Minibinder variants against 4-hydroxybenzoyl-CoA thioesterase

The binder covers a mixed surface of 4-hydroxybenzoyl-CoA thioesterase from an Oceanospirillaceae bacterium: strands bearing exposed aromatic and aliphatic side chains, a neighboring helical face with both polar and nonpolar residues, and the loops around them.

Target sequence: MPSALQTLQTPVLKDWIDYNDHLNDAYYLVIFTKATDTLQNHLGLTLEHIKNTGETLFTVESHLAYVQQIGVGEMVTVTSKILETDTKRMRIFHSMFNDQDELLATVEMLLICYNLESQKVTDFSLMMQQSLSLFASEYGPLTWPENAGKGIALKRA

Starting binder, 65 residues: DYDDVFTDEFIQKVFEVKRKFLEKAENGEPVPLGEIIEAAGFSEEELELFAALDNPPIRAYLERQ

Co-folded model of the target and the binder:
Amino acid sequence: MPSALQTLQTPVLKDWIDYNDHLNDAYYLVIFTKATDTLQNHLGLTLEHIKNTGETLFTVESHLAYVQQIGVGEMVTVTSKILETDTKRMRIFHSMFNDQDELLATVEMLLICYNLESQKVTDFSLMMQQSLSLFASEYGPLTWPENAGKGIALKRA
Amino acid sequence: DYDDVFTDEFIQKVFEVKRKFLEKAENGEPVPLGEIIEAAGFSEEELELFAALDNPPIRAYLERQ
Repeated sequence: MPSALQTLQTPVLKDWIDYNDHLNDAYYLVIFTKATDTLQNHLGLTLEHIKNTGETLFTVESHLAYVQQIGVGEMVTVTSKILETDTKRMRIFHSMFNDQDELLATVEMLLICYNLESQKVTDFSLMMQQSLSLFASEYGPLTWPENAGKGIALKRA
Repeated sequence: DYDDVFTDEFIQKVFEVKRKFLEKAENGEPVPLGEIIEAAGFSEEELELFAALDNPPIRAYLERQ
């Protein structure tokens, strides 16, 4: 079994390029958010589920590290891990690679379970608890990425 | 196309939303996300980008408008 879920594979699109023909900094985040959407759908937290229950995840902290530039038409693969959870929070880690398996960027995100209807931070639903348990069993023991758990700091950003 | 919307001003608005969210959540208060978003003063294009960066809750807010 893979140690991380592949959540996205795409060429760098022309619309994502800055004036230097490299992937624009903002679009690294957009790509990672698409990976988060895939992960959430994999867990069963679909737009329909959110509409029906109000349960959603809100990102309260992100630590993005840019490692290497990439240009239009080059292939990008994102892999995703759930590093830890508690009753209402999820810490995820996405890694972006080129087609030579070189690291391009990472993001570590802290998400909190929030209910749009009650407007409160809540515990995960039973559906989400079951999905998270299944995800942990499917991907086995987690190997943390080297830069996971490091705080945001001026020298590190 | 988000090139002309992803500005320092946009980022400051996103941080303000997250800061207010955390402040209320940490105090155990209700978190009226819609009011917090509205107070930040996003343009329509900025809200689309925010939803692209932090959906589904922002996307759900947009669909309820």

All structures and binding changes here are computed predictions rather than experimental observations. Each variant is made from, and compared with, the working design, meaning the best so far. Target residues are labeled as such, and all others belong to the binder.

1. F6H+L33E replaces a loop phenylalanine resting on target A26 and a helix 2 leucine lying against target F58 and Y114. The predicted consequence is greatly weakened binding. The variant cannot be placed reliably on the target. Putting a charge against two aromatic rings is a plausible cause, though F6H may contribute.

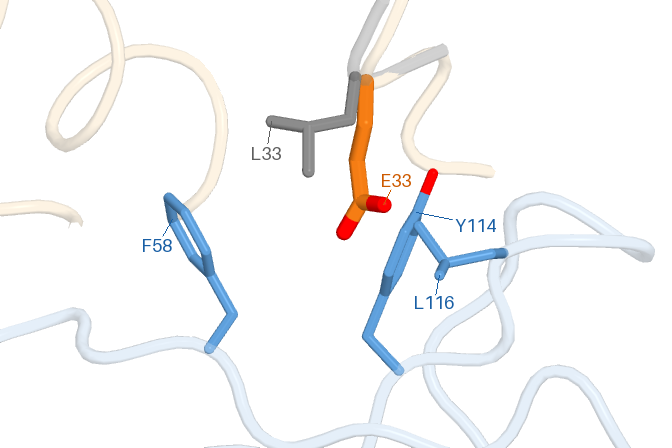
L33E overlaid on the earlier pose near target F58, Y114 and L116, with the old side chain gray, the new one orange and target residues blue. Throughout, dashed lines are the polar contacts of just the one model drawn; a bond that most other predictions lack is treated as absent in the text.

2. Y2M+A25L changes a loop tyrosine that contacts target Y27 and a helix 1 alanine that grazes target V121. In the model, this variant looks like a far worse binder than the working design. No dependable binding arrangement emerges. Aromatic packing may be lost at position 2, or leucine may be too large for position 25.

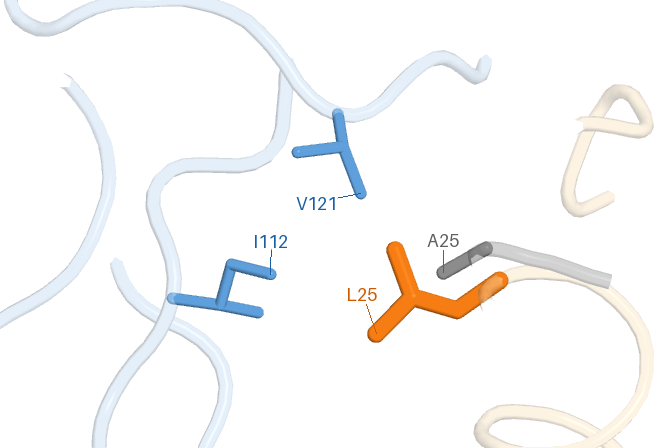
A25L beside target I112 and V121.

3. The binder is altered by P30L+D54N+P57N+R64K. D54 hydrogen-bonds to target T59 and P57 sits on target T56, L57 and F58, while P30 skims target Q119 and K120, and R64 skims target L116. The predicted grip loosens. L30 packs more closely and N54 bonds to target T59 through its backbone, but N57 leaves the strand and P56 loses target Q40 and I50. The start of helix 4 seems to be unseated.

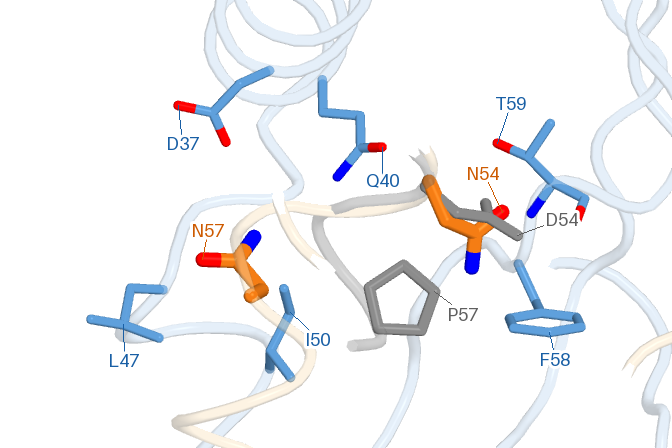
P57N and D54N near target D37, Q40, F58 and T59, with the old binder overlaid on the new pose.

4. Y2M+F21V+D54L+R64S includes the helix 1 phenylalanine nestled among target F58, V60, Y114 and V121. Y2, D54 and, faintly, R64 meet target Y27, T59 and L116, respectively. Computed affinity decreases sharply, and the binder's placement becomes uncertain. Valine probably underfills the phenylalanine's space, but the four mutations cannot be separated.

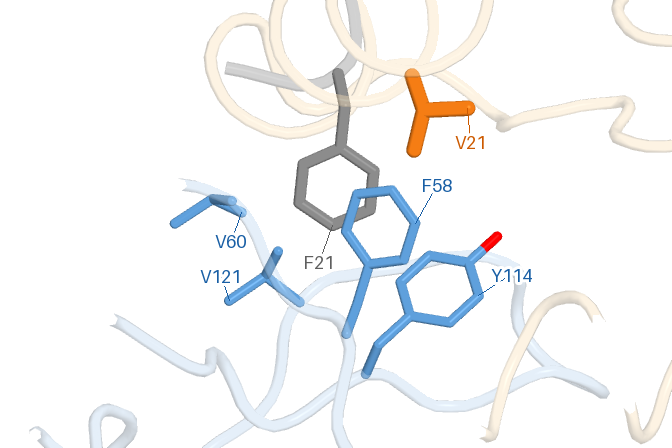
F21V among target F58, V60, Y114 and V121.

5. V17A+F21K changes the same phenylalanine and, one turn away, a valine in light contact with target F58. The binding outlook is likely strongly negative. No convincing complex forms in the model, perhaps because lysine brings a charge into a hydrophobic patch without replacing the ring's broad surface.

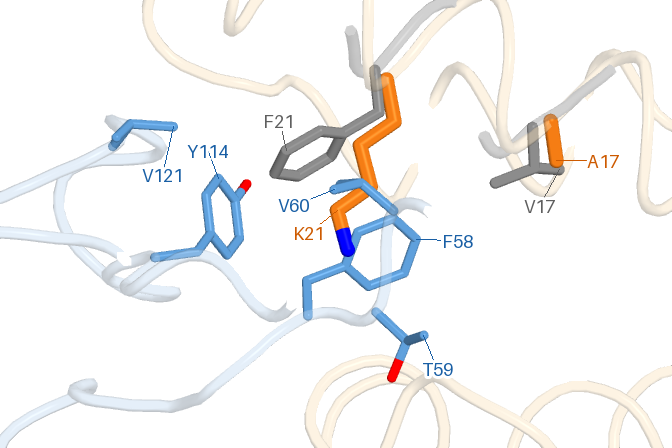
F21K and V17A overlaid on the earlier pose near target F58, V60 and Y114.

6. In E9D+I11P+K18H+I58L, the old K18 lies along target F58 and bonds to the backbone of target T59. I58 brushes target F58, while E9 and I11 have no lasting contact. The modelled consequence is much weaker binding, with no trustworthy pose. Proline may break helix 1, and histidine may lack lysine's reach.

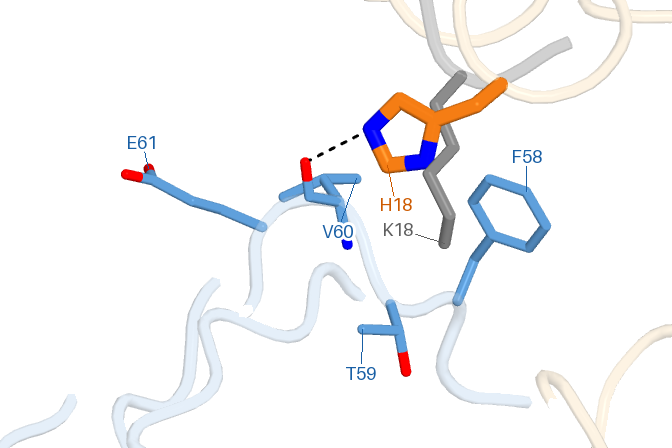
K18H beside target F58, T59, V60 and E61.

7. P57A+Y61W alters helix 4, where the proline covers target T56, L57 and F58 and the tyrosine has no regular target partner. This variant looks like a far better binder in the prediction and becomes the working design. A57 keeps target F58 and forms a backbone-to-backbone hydrogen bond with target L57, while W61 packs against target L116. Elsewhere, K18 loses its bond to target T59. Alanine offers the amide hydrogen that proline lacks with very little bulk, which may suit this strand, although either mutation could carry the gain.

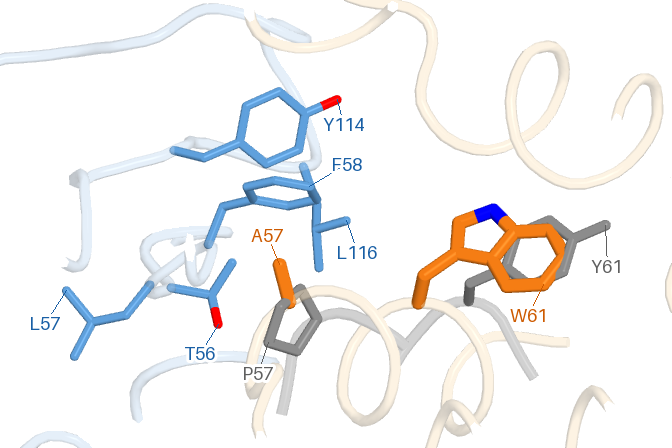
P57A and Y61W with target T56, L57, F58 and L116.

8. L22F+V31L enlarges a helix 1 leucine touching target V60 and a loop valine whose backbone bonds to target Y114 and Q119. The expected grip loosens greatly. Those contacts all persist, and L31 adds packing against target K120, so the contacts do not explain the loss.

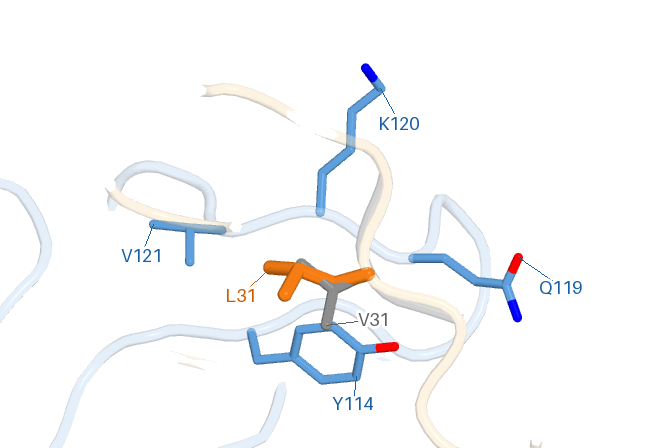
V31L near target Y114, Q119, K120 and V121.

9. F21Q+L22E replaces the ring contacting target F58, I112, Y114 and V121 and the leucine on target V60. Predicted affinity decreases steeply, and the binder finds no well-defined position. Covering this nonpolar surface with polar groups probably costs them their hydration for little return.

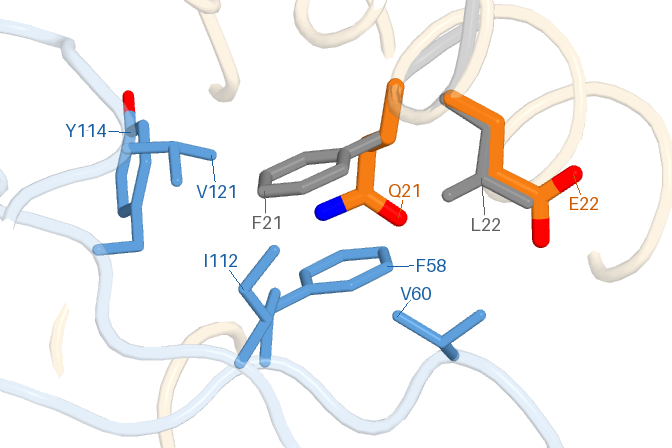
F21Q and L22E overlaid on the earlier pose near target F58, V60, I112 and Y114.

10. L53I+I58V changes a helix 3 leucine, which touches target L29 and bonds through its backbone to target T33, and the isoleucine at the edge of target F58. The binding outlook is likely positive, and both mutations are carried forward. The new residues keep the same partners. A subtly better fit is possible, but the contacts show no clear cause.

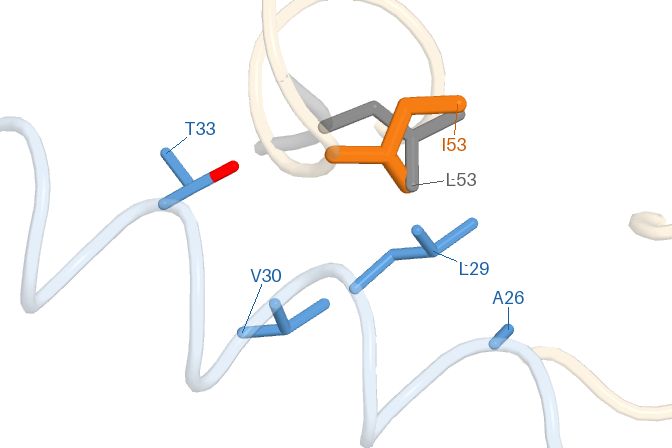
L53I beside target A26, L29, V30 and T33.

11. D1G+F6Y+I11R+F15E reworks the N-terminal region. D1 grazes target Y27, F6 rests on target A26 and L29, and I11 and F15 make no consistent contact. The predicted consequence is strengthened binding, and all four join the working design. Y6 extends its packing to target D25, and D54 regains a hydrogen bond to target T59. Tyrosine may suit this partly polar rim, though the other mutations could also help, even with R11 and E15 off the interface.

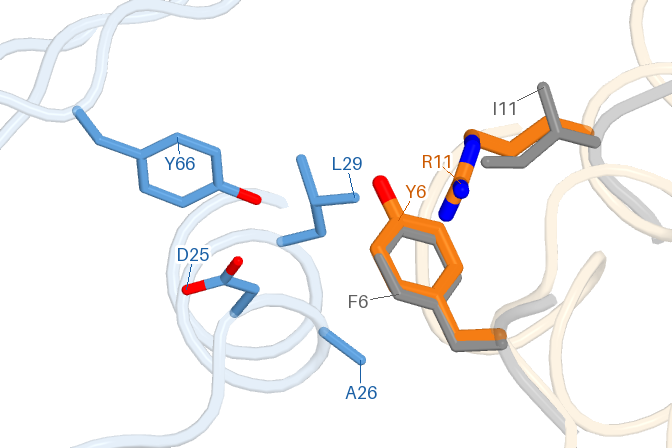
F6Y and I11R with target D25, A26, L29 and Y66.

12. I53N+N55S changes the isoleucine on target L29 and a loop asparagine that contacts target F58 and bonds to the backbone of target T59. As modelled, the variant looks neither better nor worse and is not kept. S55 preserves those contacts, and N53 meets target L29 and V30 while retaining its backbone bond to target T33. Hydrogen bonds gained and lost elsewhere may offset each other.

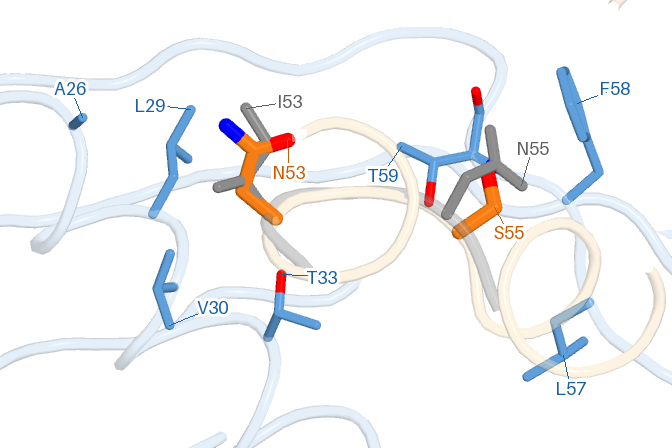
I53N and N55S near target L29, V30, T33, F58 and T59.

13. The binder is altered by Y2I+V31A+L33K+W61H. Y2 lies on target Y27 and V30, V31 on target Y114, and L33 on target F58 and Y114, while W61 now only skims target L116. The computed grip is much looser, and no reliable complex results. As in variant 1, a charge at position 33 is a suspect, here alongside reduced packing surface at three other positions.

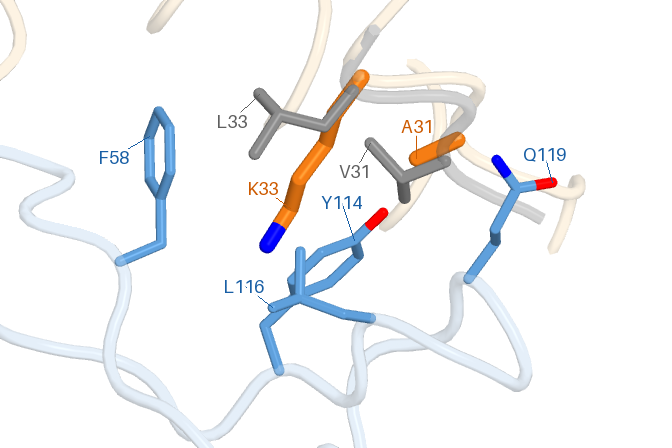
L33K and V31A overlaid on the earlier pose near target F58, Y114 and Q119.

14. D3N+R64G replaces an aspartate just reaching target N24 and a helix 4 arginine that bonds to the backbone of target I50, contacts target L116 and forms a salt bridge with target E117. Predicted affinity is about maintained, and the working design stays. G64 gives up all these contacts, while N3 hydrogen-bonds to target N24. Either the effects cancel or the arginine's peripheral contacts are worth little.

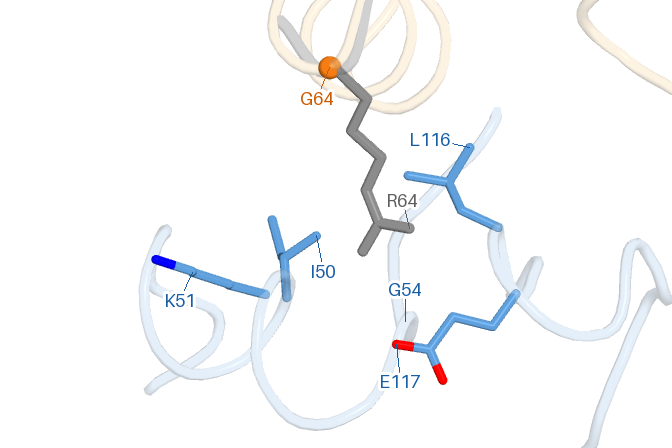
R64G near target I50, L116 and E117.

15. F21T+L33N changes two residues that share target F58 and Y114, with F21 also reaching target V60, I112 and V121. The binding outlook is likely very negative. The model cannot settle on a bound arrangement, plausibly because small polar side chains leave the aromatic patch poorly covered.

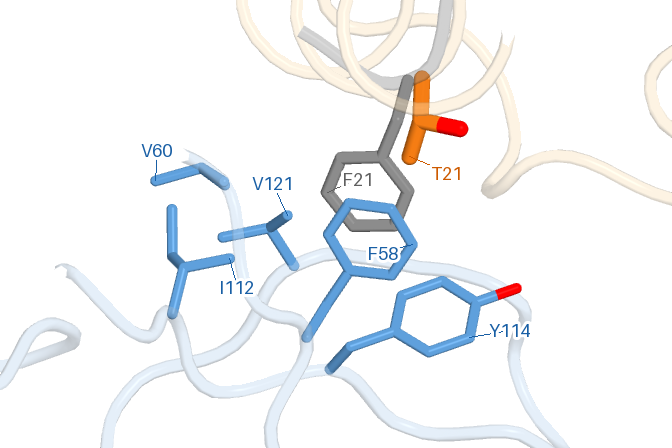
F21T overlaid on the earlier pose among target F58, V60, I112, Y114 and V121.

16. V58P+E63M alters a helix 4 valine brushing target F58 and a glutamate with no stable target contact. The expected consequence is weakened binding. P58 packs against target F58 and M63 against target L47, but D54 loses hydrogen bonds to target T33 and T59. Proline may distort the nearby backbone at a cost that the added packing cannot repay.

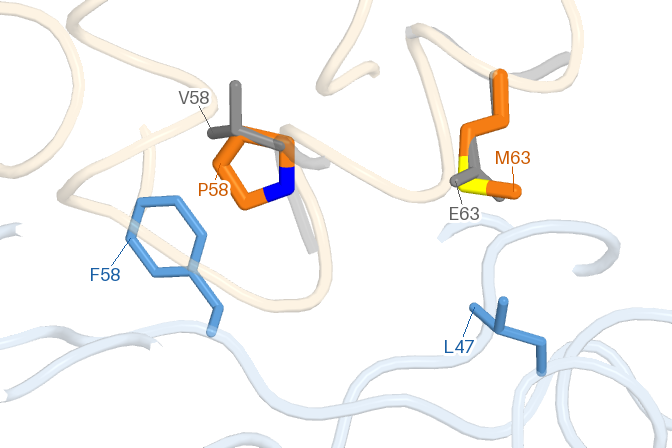
V58P and E63M with target L47 and F58.

17. P32G+P56A+A57T+R64Q mainly affects helix 4. P56 sits on target Q40 and L57, A57 pairs with the backbone of target L57, and R64 engages target I50, L116 and E117. Loop residue P32 grazes target Y114 and Q119. The variant looks like a worse binder in the prediction. T57 bonds to target T56 and L57, but the backbone pairing disappears, and A56 and Q64 make only glancing contact. The new side-chain bonds may be a poor substitute for close seating of the helix.

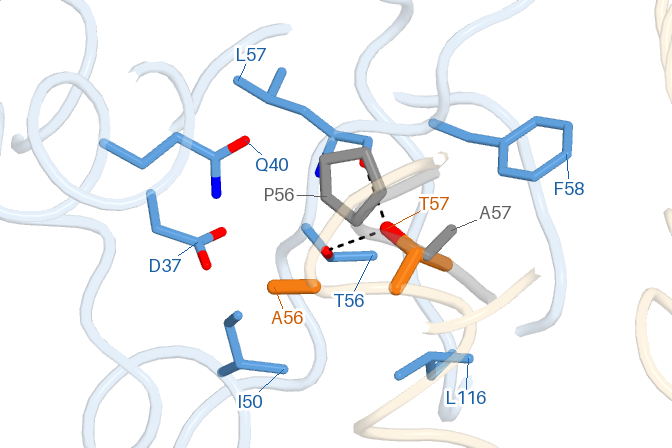
A57T and P56A near target Q40, T56, L57 and F58.

18. Y6R+A51V+A60G+E63T replaces the tyrosine on target D25, A26 and L29. A51 lightly touches target T33, A60 skims target I50, T56 and L116, and E63 has no regular partner. The predicted grip loosens greatly. R6 forms a salt bridge with target D25 but loses target L29, and D54 drops a hydrogen bond to target T59. An exposed ion pair may not repay the lost ring packing, and glycine may destabilize helix 4.

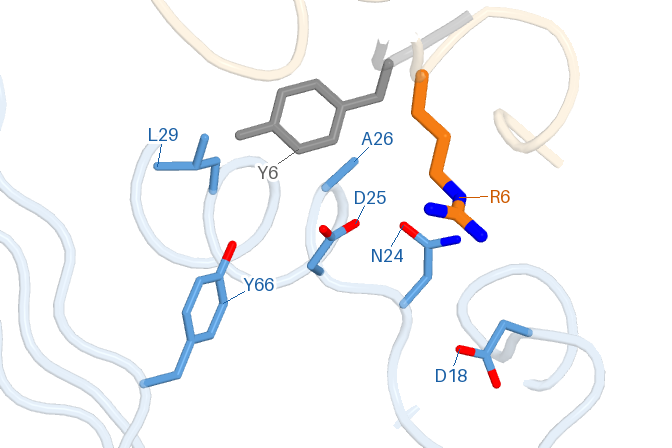
Y6R near target D25, A26 and L29.

The best design overall is variant 11, which carries D1G+F6Y+I11R+F15E+L53I+P57A+I58V+Y61W relative to the start. It is predicted to bind far better than the starting binder, with a confidently modelled interface.

Final sequence: GYDDVYTDEFRQKVEEVKRKFLEKAENGEPVPLGEIIEAAGFSEEELELFAAIDNPAVRAWLERQ

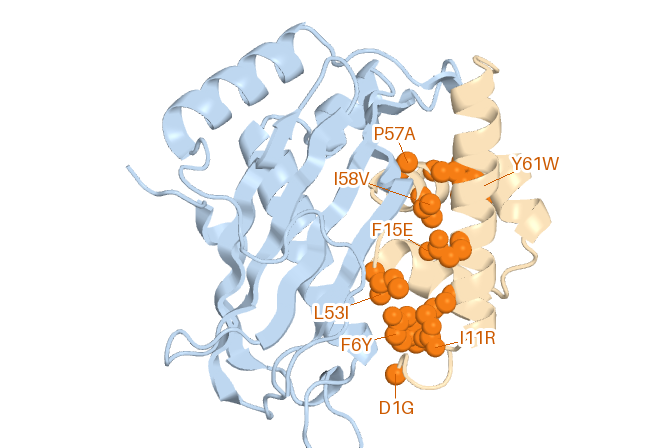
The final complex, with the target pale blue, the binder pale orange and side chains that differ from the start as orange spheres.

The predictions favor hydrophobic cover over target F58, V60 and Y114, supplied by phenylalanine at binder position 21 and leucines at 22 and 33, with the V31 backbone bonding to target Y114 and Q119. Every variant that makes position 21 or 33 smaller, polar or charged fares far worse, though always with other mutations present. Enlarging 22 and 31 together is also strongly disfavored.

Along target L57 to T59, the favored arrangement is proline at binder position 56, a small residue with a free backbone amide at 57, and hydrogen bonds from 54 and 55. A57 is favored together with W61, and I53 with V58. On the target's helical face, the best design places tyrosines at binder positions 2 and 6 and bonds to target T33 through its backbone.

Positions 3, 53, 55 and 64 appear to tolerate some change. The predictions argue against new prolines within the helices, and against trading aromatic packing or backbone hydrogen bonds for extra contacts at the rim.